# Designing an antibody Fv against a Geomicrobium DUF2642 protein

The binder covers a face of the target built from β-strands, where a hydrophobic patch lies beside a polar, acidic turn. The target is a DUF2642 domain-containing protein from Geomicrobium, possibly just one domain of it, and the binder is an antibody Fv. All structures and outcomes here are computed predictions, and none is a measurement of binding.

Target sequence: MIIINFWRRWLNWLCKGSFRRLLKRLKEQSVEVTTPFGVTSGTLVAVRKDYIVVIENSERQVLIAIRKIETIQSVS

Starting design: VH: EVQLQQSGAELVRAGSSVKMSCKASGYLSTNASYNWVKQRPGQGLEWIGYIEVKSGETKYNEKFKGKTTLTVDKSSSTAYMQLRSLTSEDSAVYFCARKELYPGKGIQIYWGQGTTLTVSS VL: DIQMTQTTSSLSASLGDRVTISCRASQDIMGFLNWYQQKPDGTVSLLIYYTDNLRSGVPSRFSGSGSGTDYSLTISNLEQEDIATYFCQQTFTGPRTFGGGTKLEIK

Here is the predicted structure of the unmutated complex.
């Protein structure tokens, strides 16, 4: 468990650039984003250097650190 | 496409209240909110607040808190704004703007044509 | 409250010009900035949301940019229909404040 979690964090760190390119392809789509703190569902409106912006409903805005993303999927 | 039709111009006495409406039509998203905006003649835009359609949750600019009540009637797709204790400072054009999250298209914001309010002493 | 400043209140330009309209926030707004167009007849419409996302149906000659406190709207190849007042609005926190507007006129 500890070794697996440490390895996952290192892999995410090393692949950050290509992951950002994948995230940019999801702009303006409905996404489900899983982090250690829970699941956020909404529309992806921006991909920045170290975070993404997801609009959960018309007025709630969530900033998610890219390094904290465990999974993301399009849910159209 | 979504269209917003706001209620007609109002001429009211100082000290009274007014309730104006904003009716949405077209293919409506369930994930939406109405924002209300004030524009005095020759002036810029001033944000009043919003109401979310699904939850009914509101947020007000502190300047308008106590002056304004926002409501929504889901069955008629109509939002309402009530202004109370009217003064000449309330004379303005009032816009509603319906903000929608539409899957695959991102954020859409549709504006009504505005309602002119004139407050007489 | 976050103050939004459009220092240029009025701007004249010729058809075909490239025009840049500036908007400055009193603190970092993390890209939460929209641009609106108000035509002379009073109608208001969204041009751009969250810094640089062009609304469907808006001509590609409109573009947005910026970060932190400094944001811009650019209109390339200015057309007669672009006569309007342009407002920025921050949507980051507190009251969703607008800039004072920039009125664009054609020489």
């Amino acid at each position: 468990m500890i070794i697996i979690n440490f390895w996952r964090r290192w892999l995410n760190w090393l692949c950050k650039g290509s992951f950002r390119r994948l995230l940019k392809r999801l702009k303006e789509q409905s996404v489900e984003v899983t982090t250690p703190f829970g699941v956020t569902s909404g529309t992806l409106v921006a991909v920045r250097k170290d975070y993404i912006v997801v609009i959960e409903n018309s007025e709630r805005q969530v900033l998610i650190a890219i390094r904290k993303i465990e999974t993301i999927q399009s849910v159209s | 496409e979504v269209q917003l039709q706001q209620s007609g111009a109002e001429l009211v006495r100082a000290g009274s209240s007014v309730k104006m409406s904003c009716k949405a039509s077209g293919y409506l998203s369930t994930n939406a909110s109405y924002n209300w905006v004030k524009q005095r003649p020759g002036q810029g835009l001033e944000w009043i607040g919003y109401i979310e359609v699904k939850s009914g949750e509101t947020k007000y600019n502190e300047k308008f808190k106590g002056k304004t009540t926002l409501t929504v009637d889901k069955s008629s797709s109509t939002a309402y704004m009530q202004l109370r204790s009217l003064t000449s400072e309330d004379s303005a054009v009032y816009f509603c703007a319906r903000k929608e999250l539409y899957p695959g298209k991102g954020i859409q914001i549709y504006w009504g044509q505005g309602t002119t309010l004139t407050v007489s002493s | 409250d976050i103050q939004m400043t459009q220092t240029t209140s009025s701007l004249s330009a010729s058809l075909g010009d490239r025009v840049t309209i500036s908007c400055r926030a009193s603190q970092d707004i993390m890209g939460f900035l929209n641009w609106y167009q108000q035509k002379p007849d009073g109608t208001v419409s969204l041009l751009i949301y969250y810094t640089d996302n062009l609304r469907s149906g808006v001509p590609s000659r409109f573009s947005g940019s910026g970060s932190g406190t400094d944001y811009s709207l650019t209109i390339s190849n200015l057309e007669q229909e672009d006569i309007a007042t342009y407002f920025c609005q921050q949507t980051f926190t507190g009251p969703r404040t607008f800039g004072g507007g920039t009125k664009l006129e054609i020489k």

Heavy-chain residues carry the prefix H:, light-chain residues carry L:, and target residues have no prefix. Numbering is sequential along each chain and follows no antibody scheme.

In the starting design, the heavy chain grips the turn at N57, S58 and E59. E59 forms salt bridges with H:K99 and L:R96, accepts hydrogen bonds from H:S33 and H:N35, and rests against H:Y50. On the strands, H:L101 touches I55, while L:F32 covers V53, Q61 and L63. Each variant is made from the best design so far, the incumbent, and compared with it.

## 1. H:N31T and H:P103I

The calculation rates this pair about level with the starting design, which remains the incumbent. In CDR-H1, threonine touches N57 and S58 but lacks the asparagine's hydrogen bond to the S58 backbone, and the H:S33 backbone also lets go of S58. In CDR-H3, isoleucine lies against S76, whereas proline only grazed S30. The added packing may simply offset the lost hydrogen bonds.

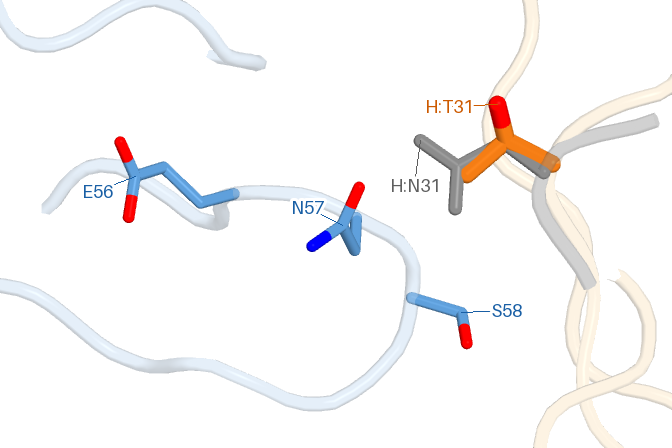
H:N31T beside target E56, N57 and S58, with the old side chain in gray, the new one in orange and target residues in blue. Here and below, any dashes link polar atoms that lie close in one sampled model; the description keeps to bonds found in a majority of the models.

## 2. H:Y102I

This variant is expected to be a stronger binder and becomes the incumbent. The CDR-H3 tyrosine had no lasting contact with the target, and isoleucine only brushes E28, so direct contacts do not explain the gain. Elsewhere, H:E52 gains a hydrogen bond to the E59 backbone and L:T91 gains one to Q61, while several contacts with S58 disappear. The smaller, branched residue may let the loop settle differently.

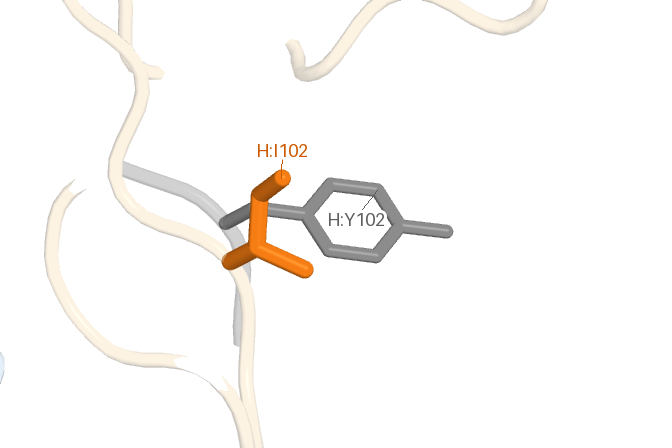
H:Y102I, with no target residue close enough to be drawn.

## 3. L:Y50L

The calculation favors leucine at this CDR-L2 position, and the substitution is carried forward. Tyrosine lay against A46 and V53, whereas leucine sits on V45. Neighboring L:Y49 and L:N53 give up their contacts with V45, and H:I107 gains one with I55. A compact aliphatic side chain plausibly fits this hydrophobic stretch of strand better than a broad ring.

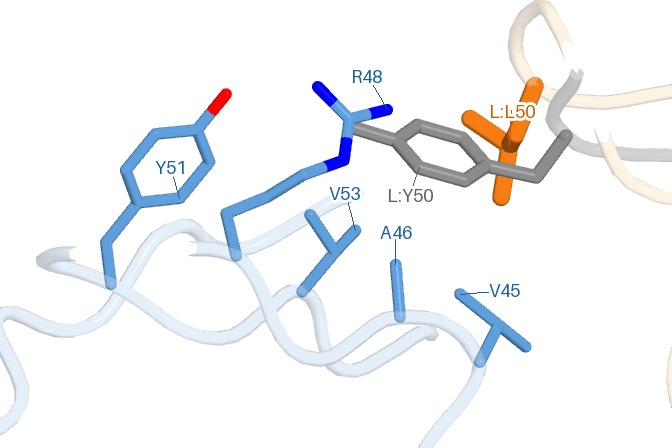
L:Y50L among target V45, A46, R48, Y51 and V53.

## 4. H:K105T

Predicted binding is essentially unchanged by this substitution, so the incumbent stands. Both lysine and threonine make only glancing contact with E28. The lysine formed no salt bridge with that glutamate, which may be why its charge is dispensable.

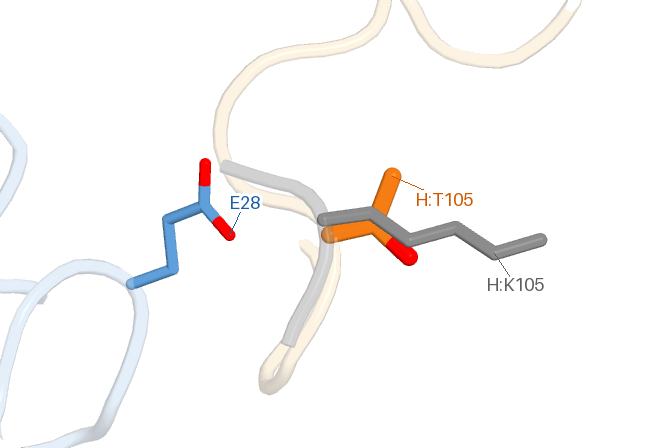
H:K105T near target E28.

## 5. H:L101A and H:G104L

Together these CDR-H3 substitutions are strongly disfavored by the calculation and are dropped. H:L101 spanned T43, I55 and S58, but alanine scarcely reaches I55. H:I107 also loses V45 and I55, and H:K99 loses its salt bridge to E59. H:L104 keeps the backbone hydrogen bond that glycine made with E28. Lost hydrophobic cover is a likely cause, although replacing a flexible glycine could also strain the loop.

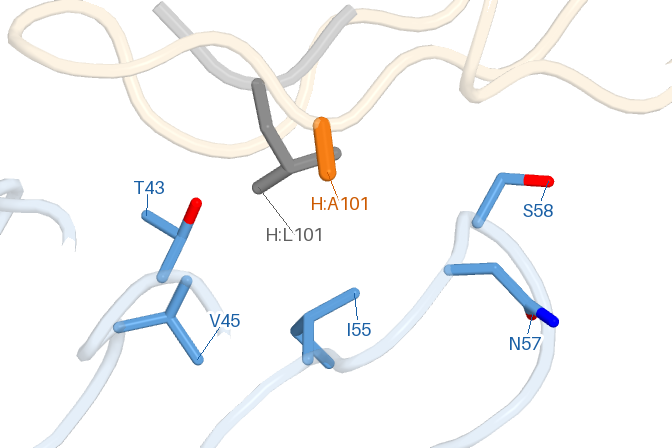
H:L101A facing target T43, V45, I55, N57 and S58.

## 6. H:P103E and L:G31K

The result is expected to be a stronger binder, and both substitutions enter the incumbent. Proline hardly met E28, while glutamate lies along Q29 and hydrogen bonds to the side chain and backbone of S30. In CDR-L1, lysine rests against R48, which glycine only skimmed, though this brings like charges together. H:E52 also gains a hydrogen bond to N57. The new polar contacts are an appealing explanation, but neither substitution is tested alone.

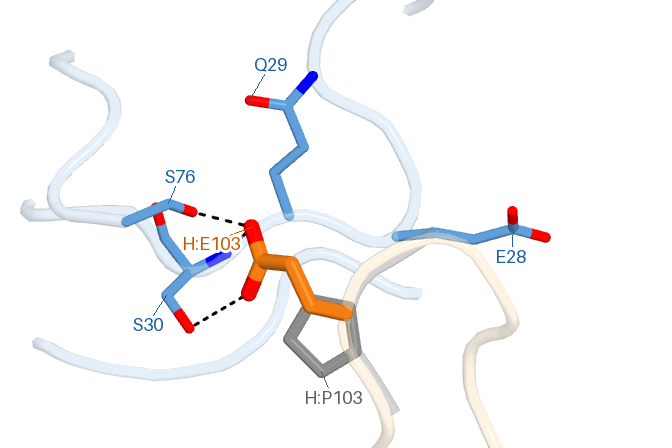
H:P103E with target E28, Q29, S30 and S76.

## 7. H:Y50K

Lysine at this CDR-H2 position is expected to make a much weaker binder and is not kept. It still touches E59, as tyrosine did, and adds a salt bridge. However, hydrogen bonds are lost from H:S33 to S58, H:N35 to E59 and H:E52 to N57. E59 already has H:K99 and L:R96 as partners, so another positive charge may disrupt the network around the turn more than it adds to it.

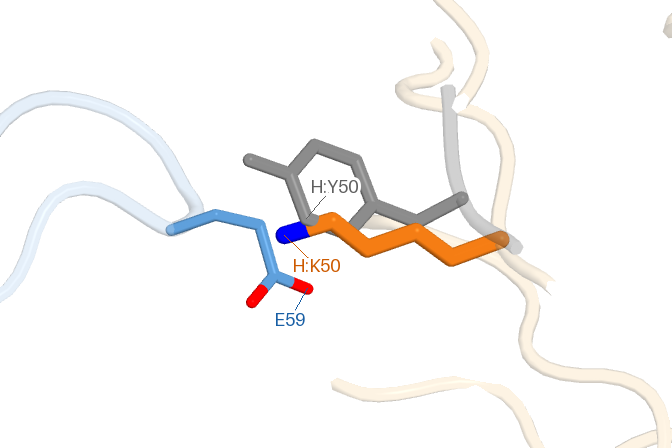
H:Y50K next to target E59.

## 8. L:F32L and L:L50P

The calculation disfavors this pair by a wide margin, leaving the incumbent in place. Phenylalanine covered V53, Q61 and L63, whereas leucine holds only V53. Proline makes just faint contact with V45, where L:L50 sat firmly, and with A46 and R48. Across the interface, H:E52 loses N57 and the S58 backbone. Both substitutions thin the packing over the strands, and proline may also distort CDR-L2, so either could be responsible.

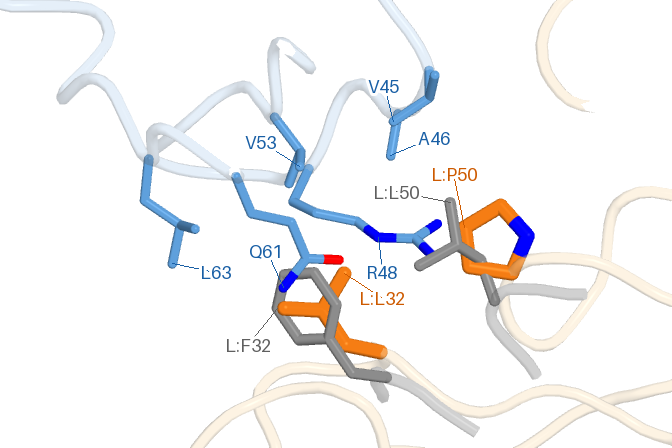
L:F32L and L:L50P over target V45, A46, R48, V53, Q61 and L63.

## 9. H:Y50R

With arginine here, the design is expected to be a weaker binder, and tyrosine stays. Like lysine, arginine touches E59 and forms a salt bridge with it, while H:S33 loses its hydrogen bond to S58 and H:E52 loses N57. This time the H:N35 hydrogen bond survives, which may explain the smaller penalty. With either cation, the new salt bridge appears not to repay the disturbance nearby.

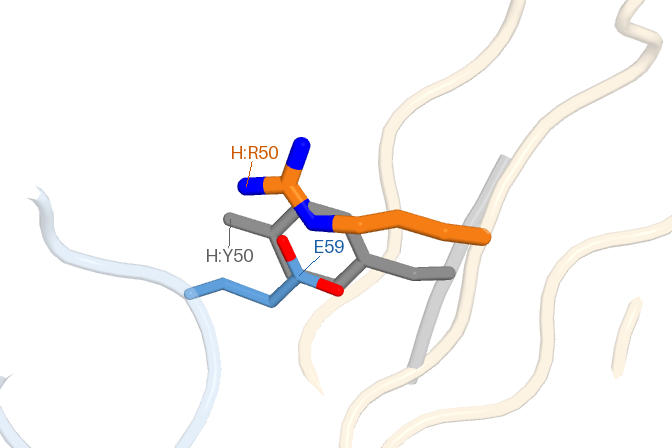
H:Y50R next to target E59.

## 10. H:N31Y and H:Y50F

The calculation neither favors nor disfavors this pair, and neither substitution is adopted. H:Y31 lies against N57 as asparagine did, and H:F50 keeps the contact with E59, although H:E52 no longer packs against that glutamate. Alongside the lysine and arginine results, this suggests that a neutral ring matters more at H:50 than the hydroxyl does, unless the two substitutions mask each other.

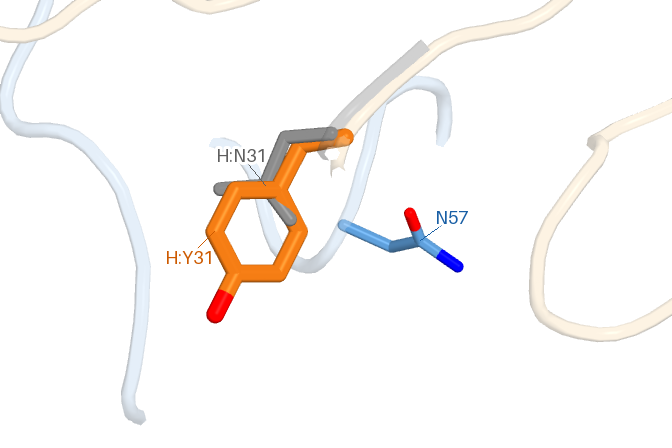
H:N31Y beside target N57.

## 11. H:L101F and L:T91V

A much weaker binder is expected from this combination, and it is discarded. Phenylalanine keeps the leucine's contacts with T43, I55 and S58 and adds V45. In CDR-L3, valine preserves the backbone hydrogen bond to Q61. Yet H:E52 loses its hold on N57 and the S58 backbone. The larger ring may push the turn away, or the threonine hydroxyl may be missed; the variant cannot separate these possibilities.

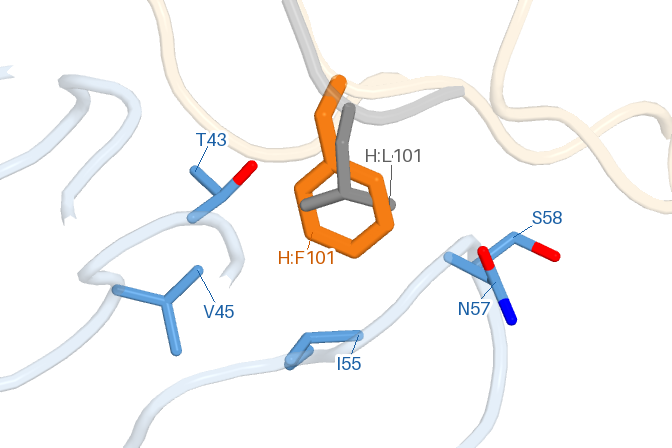
H:L101F facing target T43, V45, I55, N57 and S58.

## 12. H:N31Y and H:N35H

This CDR-H1 pair is favored by the calculation and becomes the new incumbent. Tyrosine again takes over the contact with N57, and histidine hydrogen bonds to E59 as asparagine did. The L:F92 backbone gains a hydrogen bond to Q61. Since H:N31Y brought no net gain in variant 10, histidine may be the useful change, perhaps by meeting the carboxylate at a better distance. That remains an inference, because neither substitution appears alone.

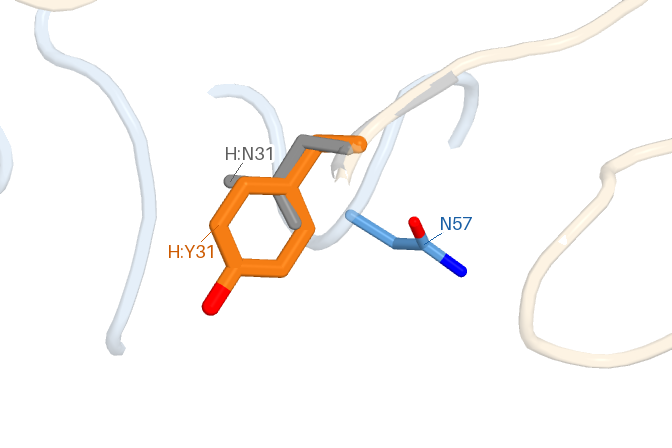
H:N31Y beside target N57.

## 13. H:E52D and L:F32L

These substitutions are heavily disfavored by the calculation, and the incumbent is retained. The CDR-H2 glutamate hydrogen bonded to N57, S58 and the backbone of S58 and E59, but the shorter aspartate keeps only a bond to S58. L:L32 again holds V53 without Q61 or L63, and although L:M30 picks up L63, that evidently does not compensate. Both the turn and the strands lose contacts, so the cost cannot be assigned to either substitution.

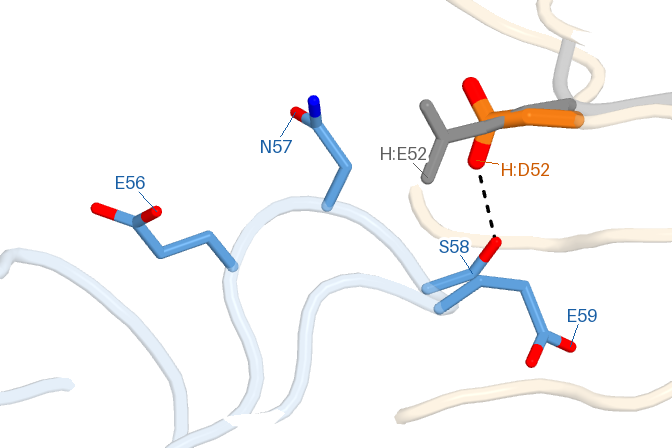
H:E52D at target E56, N57, S58 and E59.

## 14. H:E52N

On its own, this substitution is expected to give a far weaker binder, so glutamate stays. Asparagine hydrogen bonds to S58 and the N57 backbone but misses the backbone of S58 and E59. H:Y31 also loses N57, and H:S33 loses its bond to S58. Aspartate and asparagine are both one carbon shorter than glutamate, which suggests that reach matters here, though the missing charge may contribute too.

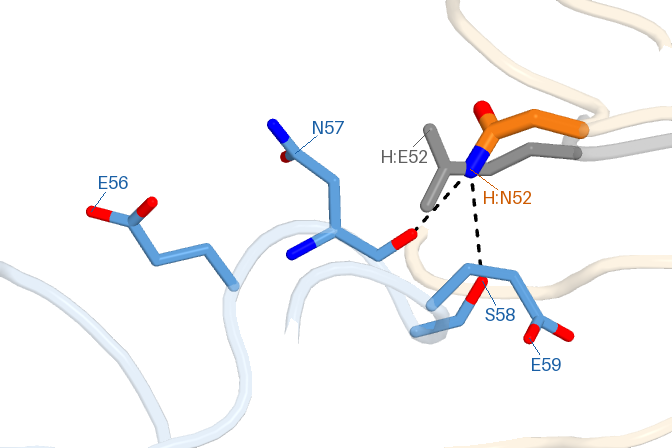
H:E52N at target E56, N57, S58 and E59.

## 15. L:Y49N

The calculation sees little difference with this framework substitution, and the incumbent is unchanged. Tyrosine hydrogen bonded to E28, while asparagine makes no persistent contact with the target. That bond seems to contribute little, perhaps because water can replace it at the edge of the site.

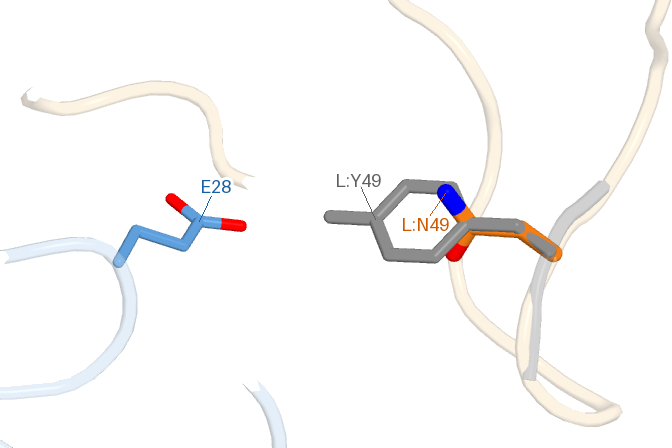
L:Y49N near target E28.

## The final design

The best design is variant 12, which carries H:N31Y, H:N35H, H:Y102I, H:P103E, L:G31K and L:Y50L. It is expected to be a much stronger binder than the starting design, and its interface is predicted with confidence.

Final design: VH: EVQLQQSGAELVRAGSSVKMSCKASGYLSTYASYHWVKQRPGQGLEWIGYIEVKSGETKYNEKFKGKTTLTVDKSSSTAYMQLRSLTSEDSAVYFCARKELIEGKGIQIYWGQGTTLTVSS VL: DIQMTQTTSSLSASLGDRVTISCRASQDIMKFLNWYQQKPDGTVSLLIYLTDNLRSGVPSRFSGSGSGTDYSLTISNLEQEDIATYFCQQTFTGPRTFGGGTKLEIK

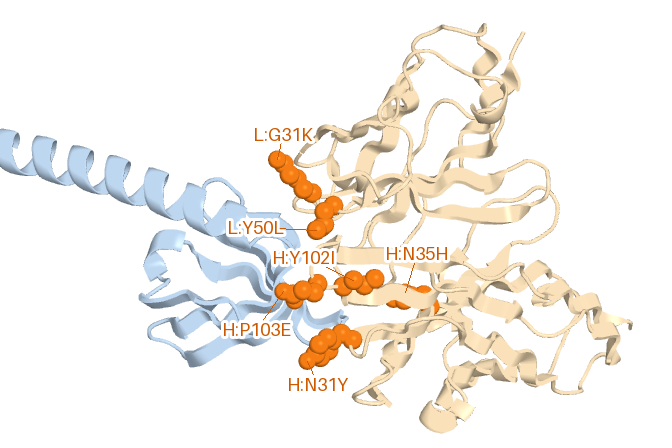
The whole final complex, with the target in pale blue, the binder in pale orange and side chains that differ from the start as orange spheres.

## What this target wants from a binder

At the N57–S58–E59 turn, the predictions favor an intact hydrogen-bond network. H:52 needs the long, acidic glutamate. E59 is served by salt bridges from H:K99 and L:R96, hydrogen bonds from H:S33 and H:H35, and a neutral aromatic ring at H:50.

Over the strands, they favor well-fitted hydrophobic side chains: leucine at L:50 on V45, leucine at H:101 on T43 and I55, and phenylalanine at L:32 across V53, Q61 and L63. The evidence for the last two comes only from paired substitutions. In CDR-H3, isoleucine is preferred to tyrosine at H:102, and glutamate at H:103, favored together with L:G31K, supplies hydrogen bonds to S30. H:105 and L:49 appear tolerant of change.

The predictions argue against placing lysine or arginine at H:50, shortening H:52 and, more tentatively, resizing H:101 or shrinking L:32. An added salt bridge or packing contact is not favored when it comes at the cost of the hydrogen bonds around the turn.